Biochemist: This site on Helicobacter shikimate kinase mixes exposed hydrophobic side chains with acidic and basic ones, so a binder has to cover greasy patches without stranding a charge. Ours is a nanobody, numbered sequentially along the chain rather than by an antibody scheme.

The target: MTVWLIGFMGSGKSCIGELLATRLGYDFVDSDVRISQEVGLSVDAIFSLYGSAHFRNLEAQCIAGLDTRSHCVVATGGGMPIYNALGAGVVCYLQADFEVLHARLLQDDLSRPLFKSKEALYRLYVERAPLYAHLAQYTINANQPPPQVVAQILKVLDQDKL

The starting nanobody: EVQLVESGGGLVQPGGSLRLSCAASGFTISSYHMSWVRQAPGKGLEWIGRIDEGGSTLYNPSLESLVTISRDNSKNTLYLQMNSLRAEDTATYYCARYDGEGGDVYLVMDYWGQGTTVTVSS

Here is the predicted structure of the unmutated complex.
């Protein structure tokens, strides 16, 4: 069974995903890391050299490679669920307020050069939040500290009898 | 210079319909992704939907049955058709152009119009 974590950047998908996978005894996959390792380039370099359409194809291949095998938790890149159909499994949206997400991004020194301003980041958030909410089977309060986020996910997964 | 000018707002009764226009100048509208976004008084921004370069649309799922985005490339104009209007649709409506240079996983809206106000009131 695959547990897909979706959400905006700064929502904690990788951190929560690692903790959740440990608690479930599942494998953990960060999709952007896997794609980067398989290609031998950073995500930014892939976009620069080959363009966005190529990166979306790599995402589709990553999804296909996960469908049939083991139990895993997948931390998706922010665009992956937007531009691709996810495989079978449970989709959890790690939802947080924009100000919380922005504060986390500043704290992690992950100010990516592609973002021109806080206002530009907010406009992207406005577009994506309703899409993530629509795609998800469960919306999880990611404003909470990681242990409480993981506990909430485990609670909803237990209702579906892993 | 890039300009986006919204028009067609005004007072409308509940249950009515309205078509908003967004006249673009300084660029070719069919070369960019374009969006409609609204802001109700005292509320944050709400994304309505997007039309891509090829004319395909994507909508906020909560609004999908109520709105239609279209464009007329010969007039360089974007449209938002709204039906079955409710008091909660009272807002300032903006059209926006997406940044065509975002080669990463993220597209951002870089130019916005001044907005046109729609008031739904009996």
């Amino acid at each position: 069974m695959t547990v897909w974590l979706i959400g905006f950047m700064g929502s904690g998908k990788s951190c929560i995903g690692e903790l959740l996978a440990t608690r479930l005894g599942y494998d953990f996959v960060d999709s952007d890391v896997r794609i980067s390792q398989e290609v031998g380039l950073s995500v930014d370099a892939i976009f620069s050299l080959y363009g966005s359409a190529h990166f979306r194809n790599l995402e589709a291949q990553c999804i296909a490679g996960l469908d049939t095998r083991s139990h895993c938790v997948v931390a998706t890149g922010g665009g992956m669920p937007i531009y691709n159909a996810l495989g079978a499994g449970v989709v959890c949206y790690l939802q947080a307020d924009f100000e919380v997400l922005h504060a986390r991004l500043l704290q992690d020194d992950l100010s990516r050069p592609l973002f021109k301003s806080k206002e530009a980041l907010y406009r992207l958030y406005v577009e994506r939040a309703p899409l993530y909410a629509h795609l998800a089977q469960y919306t999880i309060n990611a404003n909470q500290p990681p242990p409480q986020v993981v506990a909430q996910i485990l609670k909803v997964l237990d209702q579906d009898k892993l | 210079e890039v300009q986006l000018v919204e028009s067609g707002g005004g007072l409308v009764q509940p249950g009515g319909s309205l078509r908003l226009s967004c006249a673009a100048s300084g660029f070719t509208i069919s070369s960019y992704h374009m969006s409609w976004v609204r802001q109700a008084p005292g509320k944050g921004l709400e994304w309505i939907g997007r039309i891509d370069e090829g004319g395909s649309t994507l909508y906020n799922p909560s609004l999908e049955s109520l709105v239609t985005i279209s464009r007329d490339n010969s007039k360089n104009t974007l449209y938002l058709q709204m039906n079955s209007l409710r008091a909660e649709d009272t807002a300032t409506y903006y059209c926006a152009r997406y940044d065509g240079e975002g080669g990463d996983v993220y597209l951002v809206m870089d130019y916005w119009g001044q907005g046109t106000t729609v008031t739904v009131s009996s």

How do they meet?

Structural biologist: All the structures and binding effects here are computed, not measured. The nanobody's framework residues L45, W47, N60, P61 and W112, with L58 of CDR2, lie along the target's helical stretch from Y122 to H134. Binder R50 and Y98 engage E127 there, while CDR3 reaches toward the target's F47, F115 and K116. Each variant is compared with the baseline, the best design so far.

Biochemist: Does E101V sacrifice binding strength?

Structural biologist: Yes, predicted strength falls, so the baseline stays. E101, in CDR3, has no steady target contact, and the variant cannot be placed reliably, so contacts don't explain the loss.

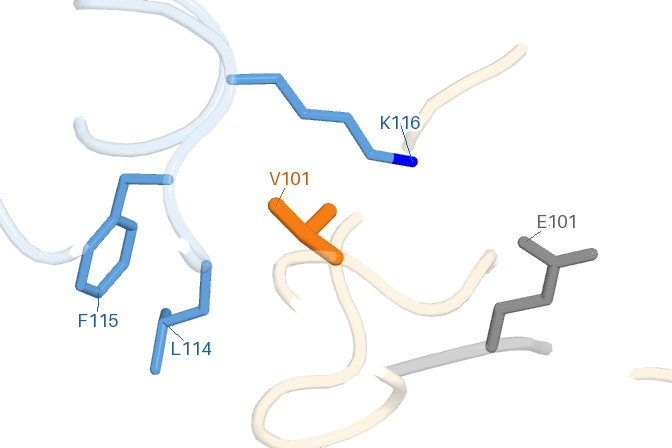
E101V overlaid on the earlier pose near target L114, F115 and K116, with the old side chain gray, the new one orange and target residues blue. Only one of the repeated predictions is pictured each time, with dashes for its possible hydrogen bonds; the text goes by what most predictions agree on, which may be fewer bonds.

Biochemist: What does Y98F+D99E+Y106A do to affinity?

Structural biologist: It reduces predicted affinity and leaves the pose uncertain. In the baseline's CDR3, Y98 hydrogen-bonds to target E127, D99 pairs with target K116, and Y106 rests against target F115. Removing a hydroxyl, lengthening the acid or deleting a ring could each be responsible.

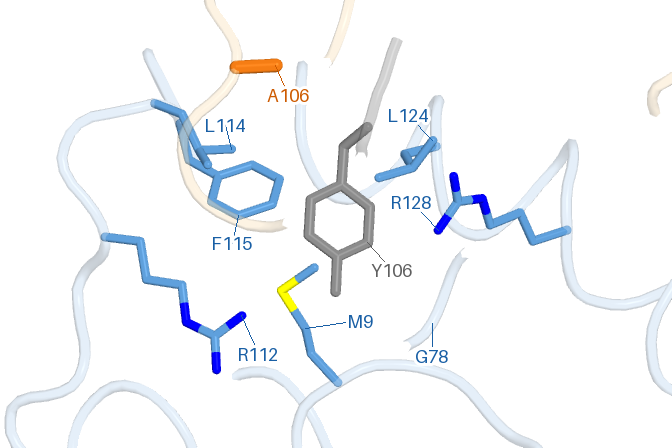
Y106A overlaid on the earlier pose near target M9, L114, F115 and L124.

Biochemist: What happens to binding with D104E+V105R+L107Y?

Structural biologist: It improves greatly in the prediction, and this becomes the baseline. In CDR3, V105 touches target F47; arginine keeps that contact, reaches V43 and forms salt bridges with the target's D32 and D44. Binder E104 only grazes target F47 and S52, whereas D104 sits against F47, and position 107 stays peripheral. Arginine looks like the main contributor, though this variant doesn't isolate it.

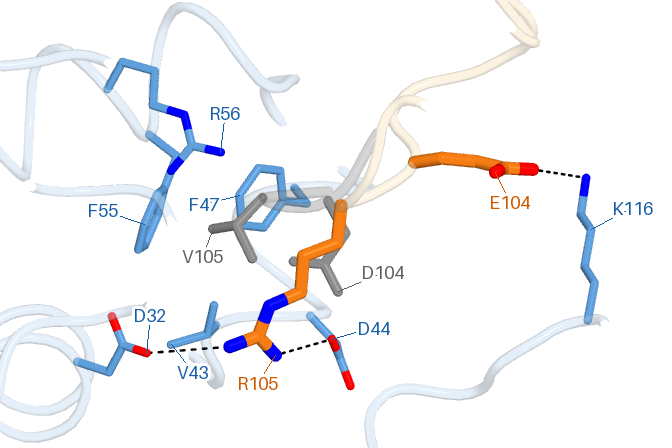
V105R and D104E with target D32, V43, D44 and F47.

Biochemist: Is E53T+S56N+E101V worth synthesizing for tighter binding?

Structural biologist: Likely so: predicted binding improves, and all three changes carry forward. CDR2 positions 53 and 56 make no steady contact before or after, while V101 gains a hydrophobic contact with target L114. Since E101V alone hurts the starting design, either its effect depends on the altered CDR3 or the CDR2 changes supply the gain.

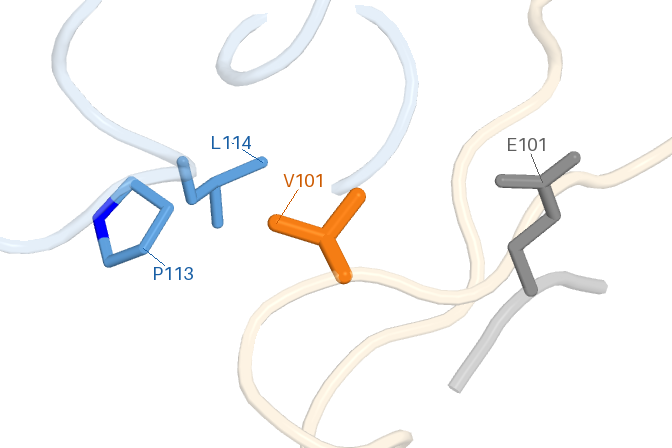
E101V near target P113 and L114, with the old binder overlaid on the new pose.

Biochemist: Does Y98T+V101T+Y107L cost binding strength?

Structural biologist: Yes, a great deal in the prediction, and no dependable pose emerges. Threonine is probably too short to replace Y98 against target E127, and more polar than V101 beside target L114. Y107 only brushes the target's Y83 and L124, but its replacement may matter too.

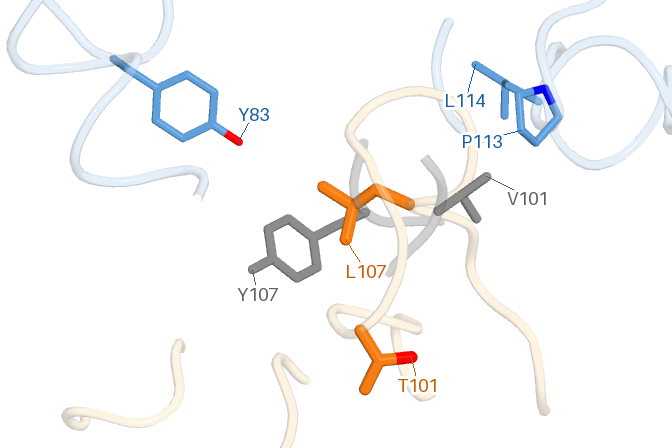
Y107L and V101T overlaid on the earlier pose near target Y83, P113 and L114.

Biochemist: A basic question: what does M109A do to affinity?

Structural biologist: It sharply reduces computed affinity, leaving the pose unresolved. M109, in CDR3, lies against target R123 and hydrogen-bonds to it through the backbone. Alanine retains those backbone atoms, so I infer that the longer side chain provides packing or holds the loop in position.

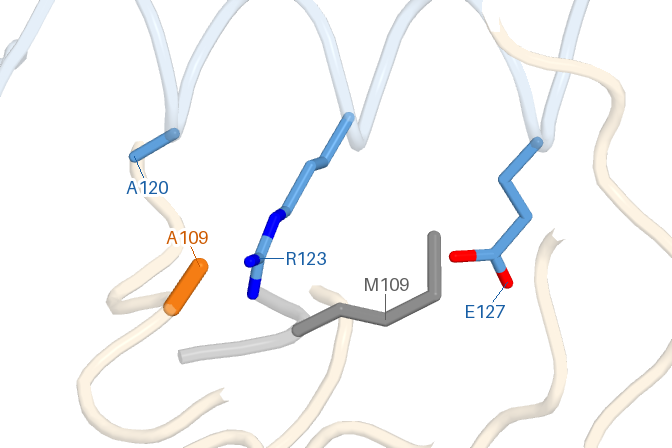
M109A with target A120, R123 and E127.

Biochemist: What happens if we go with R105V?

Structural biologist: Predicted binding gets much weaker, with no reliable placement. This reversal isolates the binder's arginine. Valine cannot form its salt bridges to target D32 and D44, and arginine's benefits apparently outweigh having the target's positive R112 nearby.

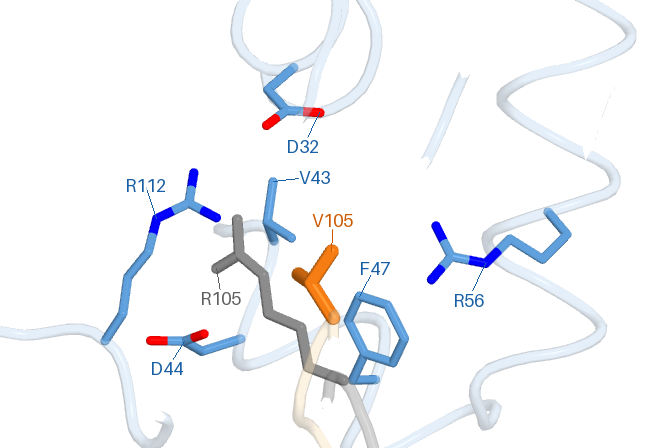
R105V with target D32, V43, D44, F47 and R112.

Biochemist: Is R105D worth making if I want tighter binding?

Structural biologist: No, it is expected to bind far worse. Aspartate still touches target F47 and finds salt bridges to R56 and R128, plus a backbone hydrogen bond to the latter. Binder R50 also gains a hydrogen bond to target Y83. These apparently cannot repay losing the target's D32, D44 and V43, so new salt bridges need not mean a better interface.

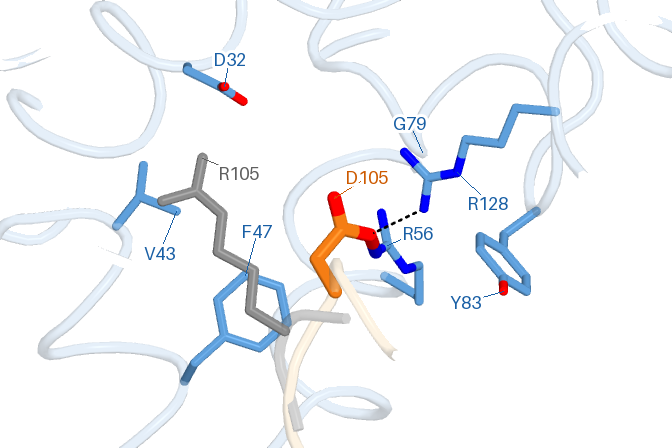
R105D with target D32, F47, R56 and R128.

Biochemist: Does R50H+G103F+M109E sacrifice strength?

Structural biologist: Yes, modelled strength drops steeply, and the pose is uncertain. Histidine, shorter and mostly neutral, probably loses R50's salt bridge to target E127. Phenylalanine adds bulk where G103 skims target F47, and glutamate replaces M109's hydrophobic chain beside target R123. Their effects can't be separated.

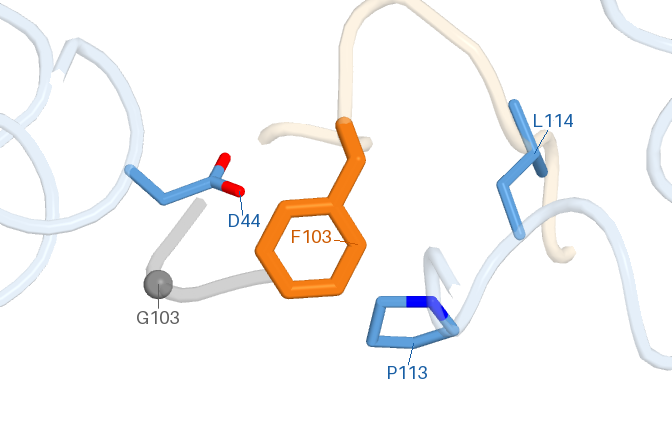
G103F overlaid on the earlier pose near target D44, P113 and L114.

Biochemist: What does Y106Q+V108W+M109W do to affinity?

Structural biologist: It lowers predicted affinity greatly. In the baseline, Y106 nestles among the target's M9, L114 and L124, V108 meets target A120, and M109 meets target R123. Glutamine gives up an aromatic surface and the tryptophans may crowd the helix, although there is no trustworthy pose to confirm it.

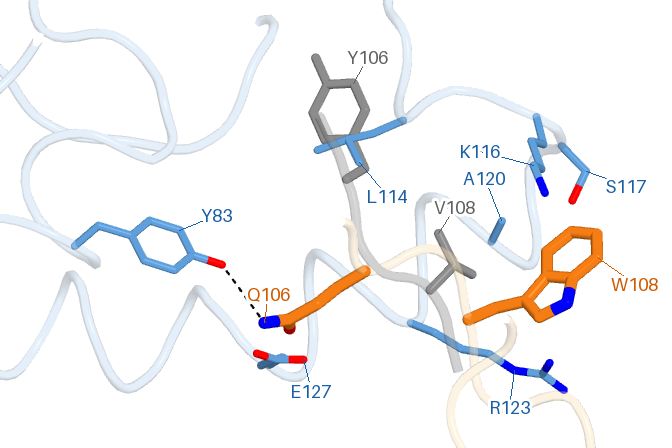
V108W and Y106Q with target L114, A120 and R123.

Biochemist: What happens to binding with H33W+V101E+R105L?

Structural biologist: It is predicted to get much weaker. W33, in CDR1, gains a contact with target Y83, but E101 loses target L114, and L105 holds none of arginine's partners. Binder Y106 also loses the target's M9 and L124, suggesting that the disturbance spreads along CDR3.

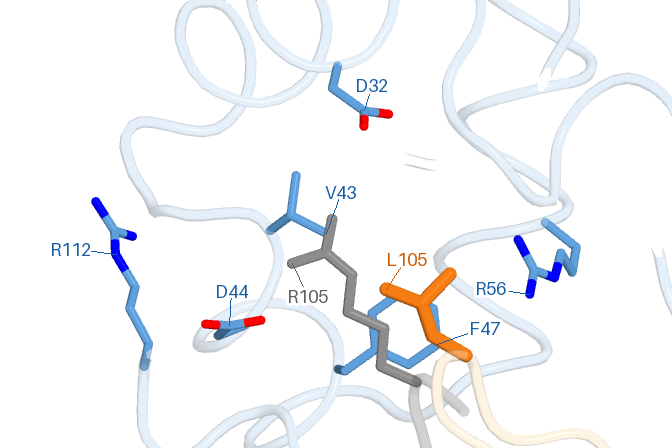
R105L with target D32, V43, D44 and F47.

Biochemist: Is Y59W+Y98D+G102K worth synthesizing?

Structural biologist: No, predicted binding is far worse, without a settled pose. Y98D puts a negative charge where tyrosine hydrogen-bonds to the target's acidic E127, so repulsion is plausible. Y59 only grazes target L131, and G102 target F47 and P113, but larger residues there could also interfere.

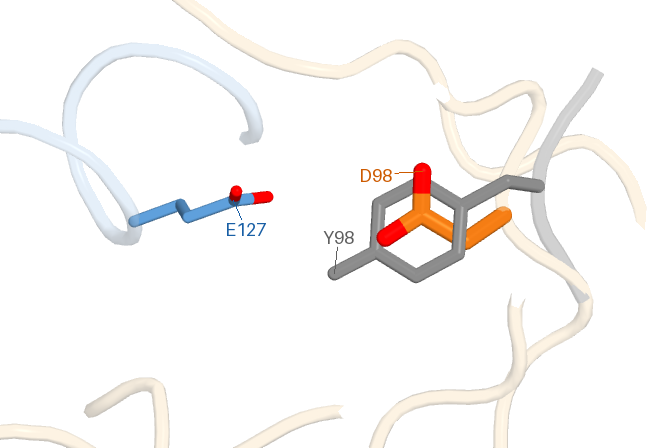
Y98D overlaid on the earlier pose beside target E127.

Biochemist: Does L58G+G103L+Y107I give up binding strength?

Structural biologist: Yes, the computed loss is large, and the binder's placement is unclear. Glycine removes the side chain that L58 sets against target L131. Binder G103 and Y107 make only glancing contacts, so any cost there may come through loop shape.

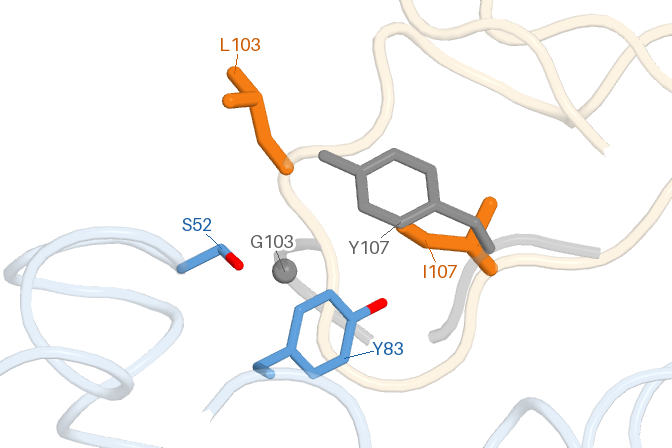
G103L and Y107I overlaid on the earlier pose near target S52 and Y83.

Biochemist: What does V108M do to affinity?

Structural biologist: It reduces predicted affinity. V108 contacts target A120, while methionine reaches F115 and L124 as well, so the contacts alone don't explain the decline. Perhaps compact, branched valine supports CDR3 better than a long, flexible chain.

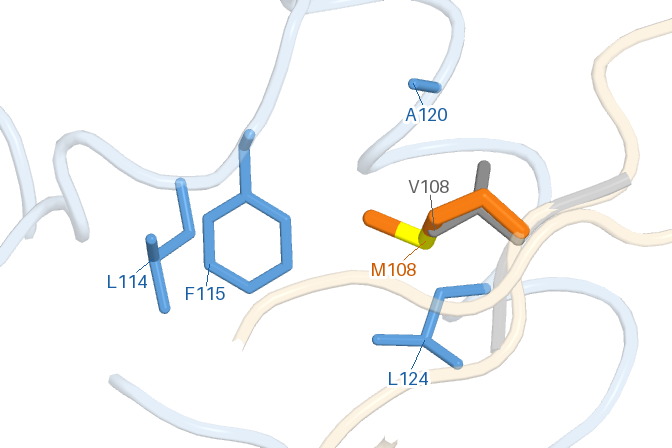
V108M with target F115, A120 and L124.

Biochemist: What happens if we go with H33W alone?

Structural biologist: Predicted binding improves, making this the baseline. Histidine has no steady contact, whereas the larger indole reaches target Y83, plausibly adding aromatic packing. The gain comes despite binder R105 losing its salt bridge to target D32. It also suggests that V101E, R105L or both cause the loss in the earlier combination.

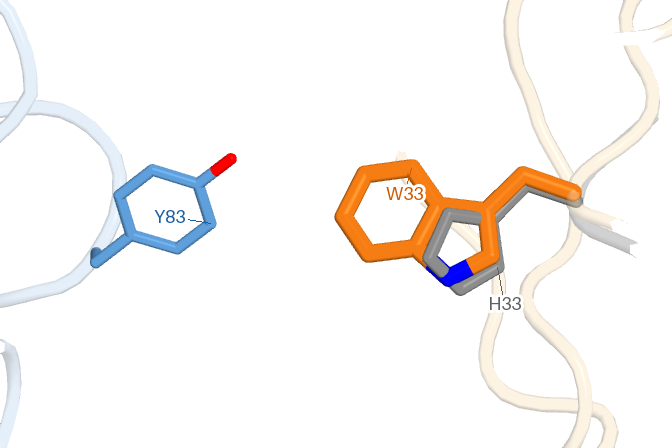
H33W beside target Y83.

Biochemist: Is R50F worth making for tighter binding?

Structural biologist: No, it is expected to bind far worse, and no convincing pose appears. R50, in CDR2, forms a salt bridge with target E127. Phenylalanine offers neither charge nor a hydrogen-bond donor, probably leaving that carboxylate poorly compensated.

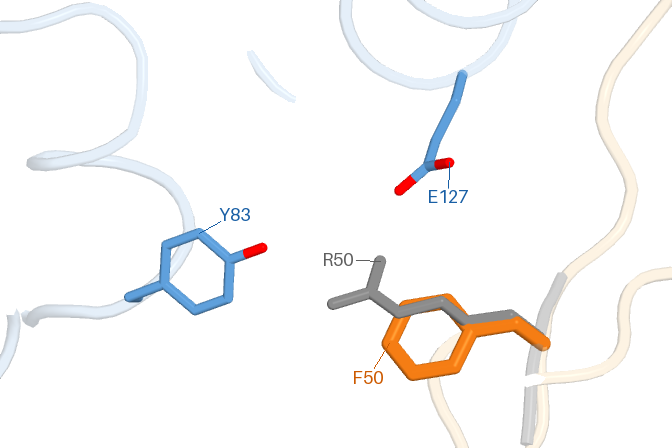
R50F overlaid on the earlier pose near target Y83 and E127.

Biochemist: Does R50V+Y98R+Y106L sacrifice strength?

Structural biologist: Yes, predicted strength falls heavily, and the pose is in doubt. The binder's R50 and Y98, partners of target E127, are both replaced, and arginine at 98 doesn't rescue the combination. Leucine may also cover the target's M9, L114, F115 and L124 less well than Y106 does.

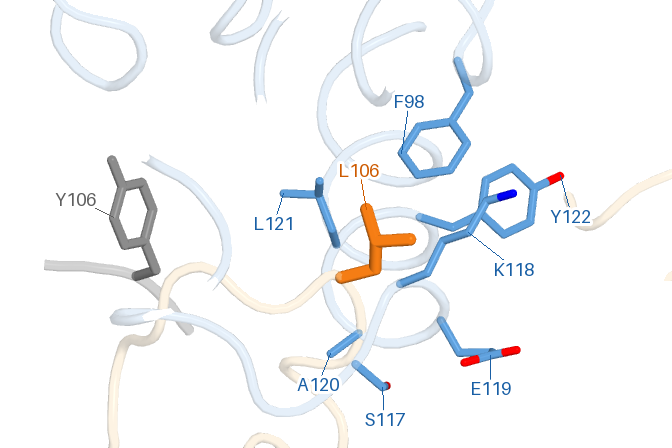
Y106L overlaid on the earlier pose, with target S117, A120 and Y122.

Biochemist: Which design comes out best overall?

Structural biologist: The one carrying H33W+E53T+S56N+E101V+D104E+V105R+L107Y, which has a confidently modelled interface and far better predicted binding than the start.

Its sequence: EVQLVESGGGLVQPGGSLRLSCAASGFTISSYWMSWVRQAPGKGLEWIGRIDTGGNTLYNPSLESLVTISRDNSKNTLYLQMNSLRAEDTATYYCARYDGVGGERYYVMDYWGQGTTVTVSS

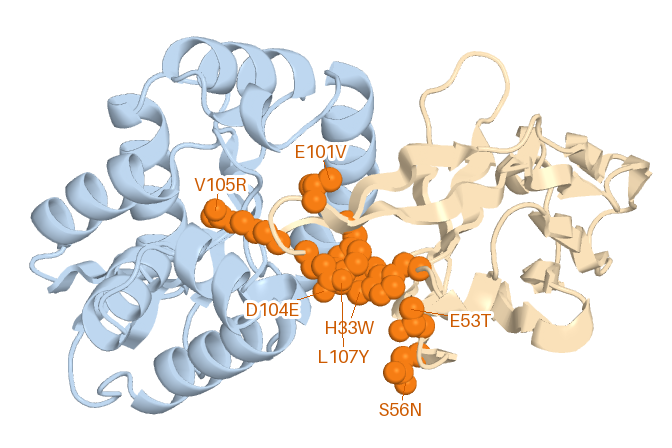
The final complex, with the target pale blue, the binder pale orange and side chains that differ from the start as orange spheres.

Biochemist: So what does this target want from a binder?

Structural biologist: The predictions favor well-placed positive charges surrounded by hydrophobic packing. Binder position 105 wants arginine, whose tip pairs with target D44 while it lies against V43 and F47 and makes a backbone hydrogen bond with target R56. Position 50 wants arginine for target E127, supported by tyrosine at 98.

They also favor tryptophan at 33 against target Y83, methionine at 109 against target R123, and compact valine at 108 by target F115 and A120. Tyrosine at 106 covers the patch around target L114, though the evidence for both tyrosines comes from combined changes. Binder L45, W47, L58, N60, P61 and W112 complete the contact along the helical stretch.

They disfavor valine or aspartate at 105, removing the charge at 50, trimming 109 to alanine and lengthening 108. Valine at 101 is retained but hurts on its own in the starting design, so judge each change in its surroundings, and don't assume that extra contacts mean tighter predicted binding.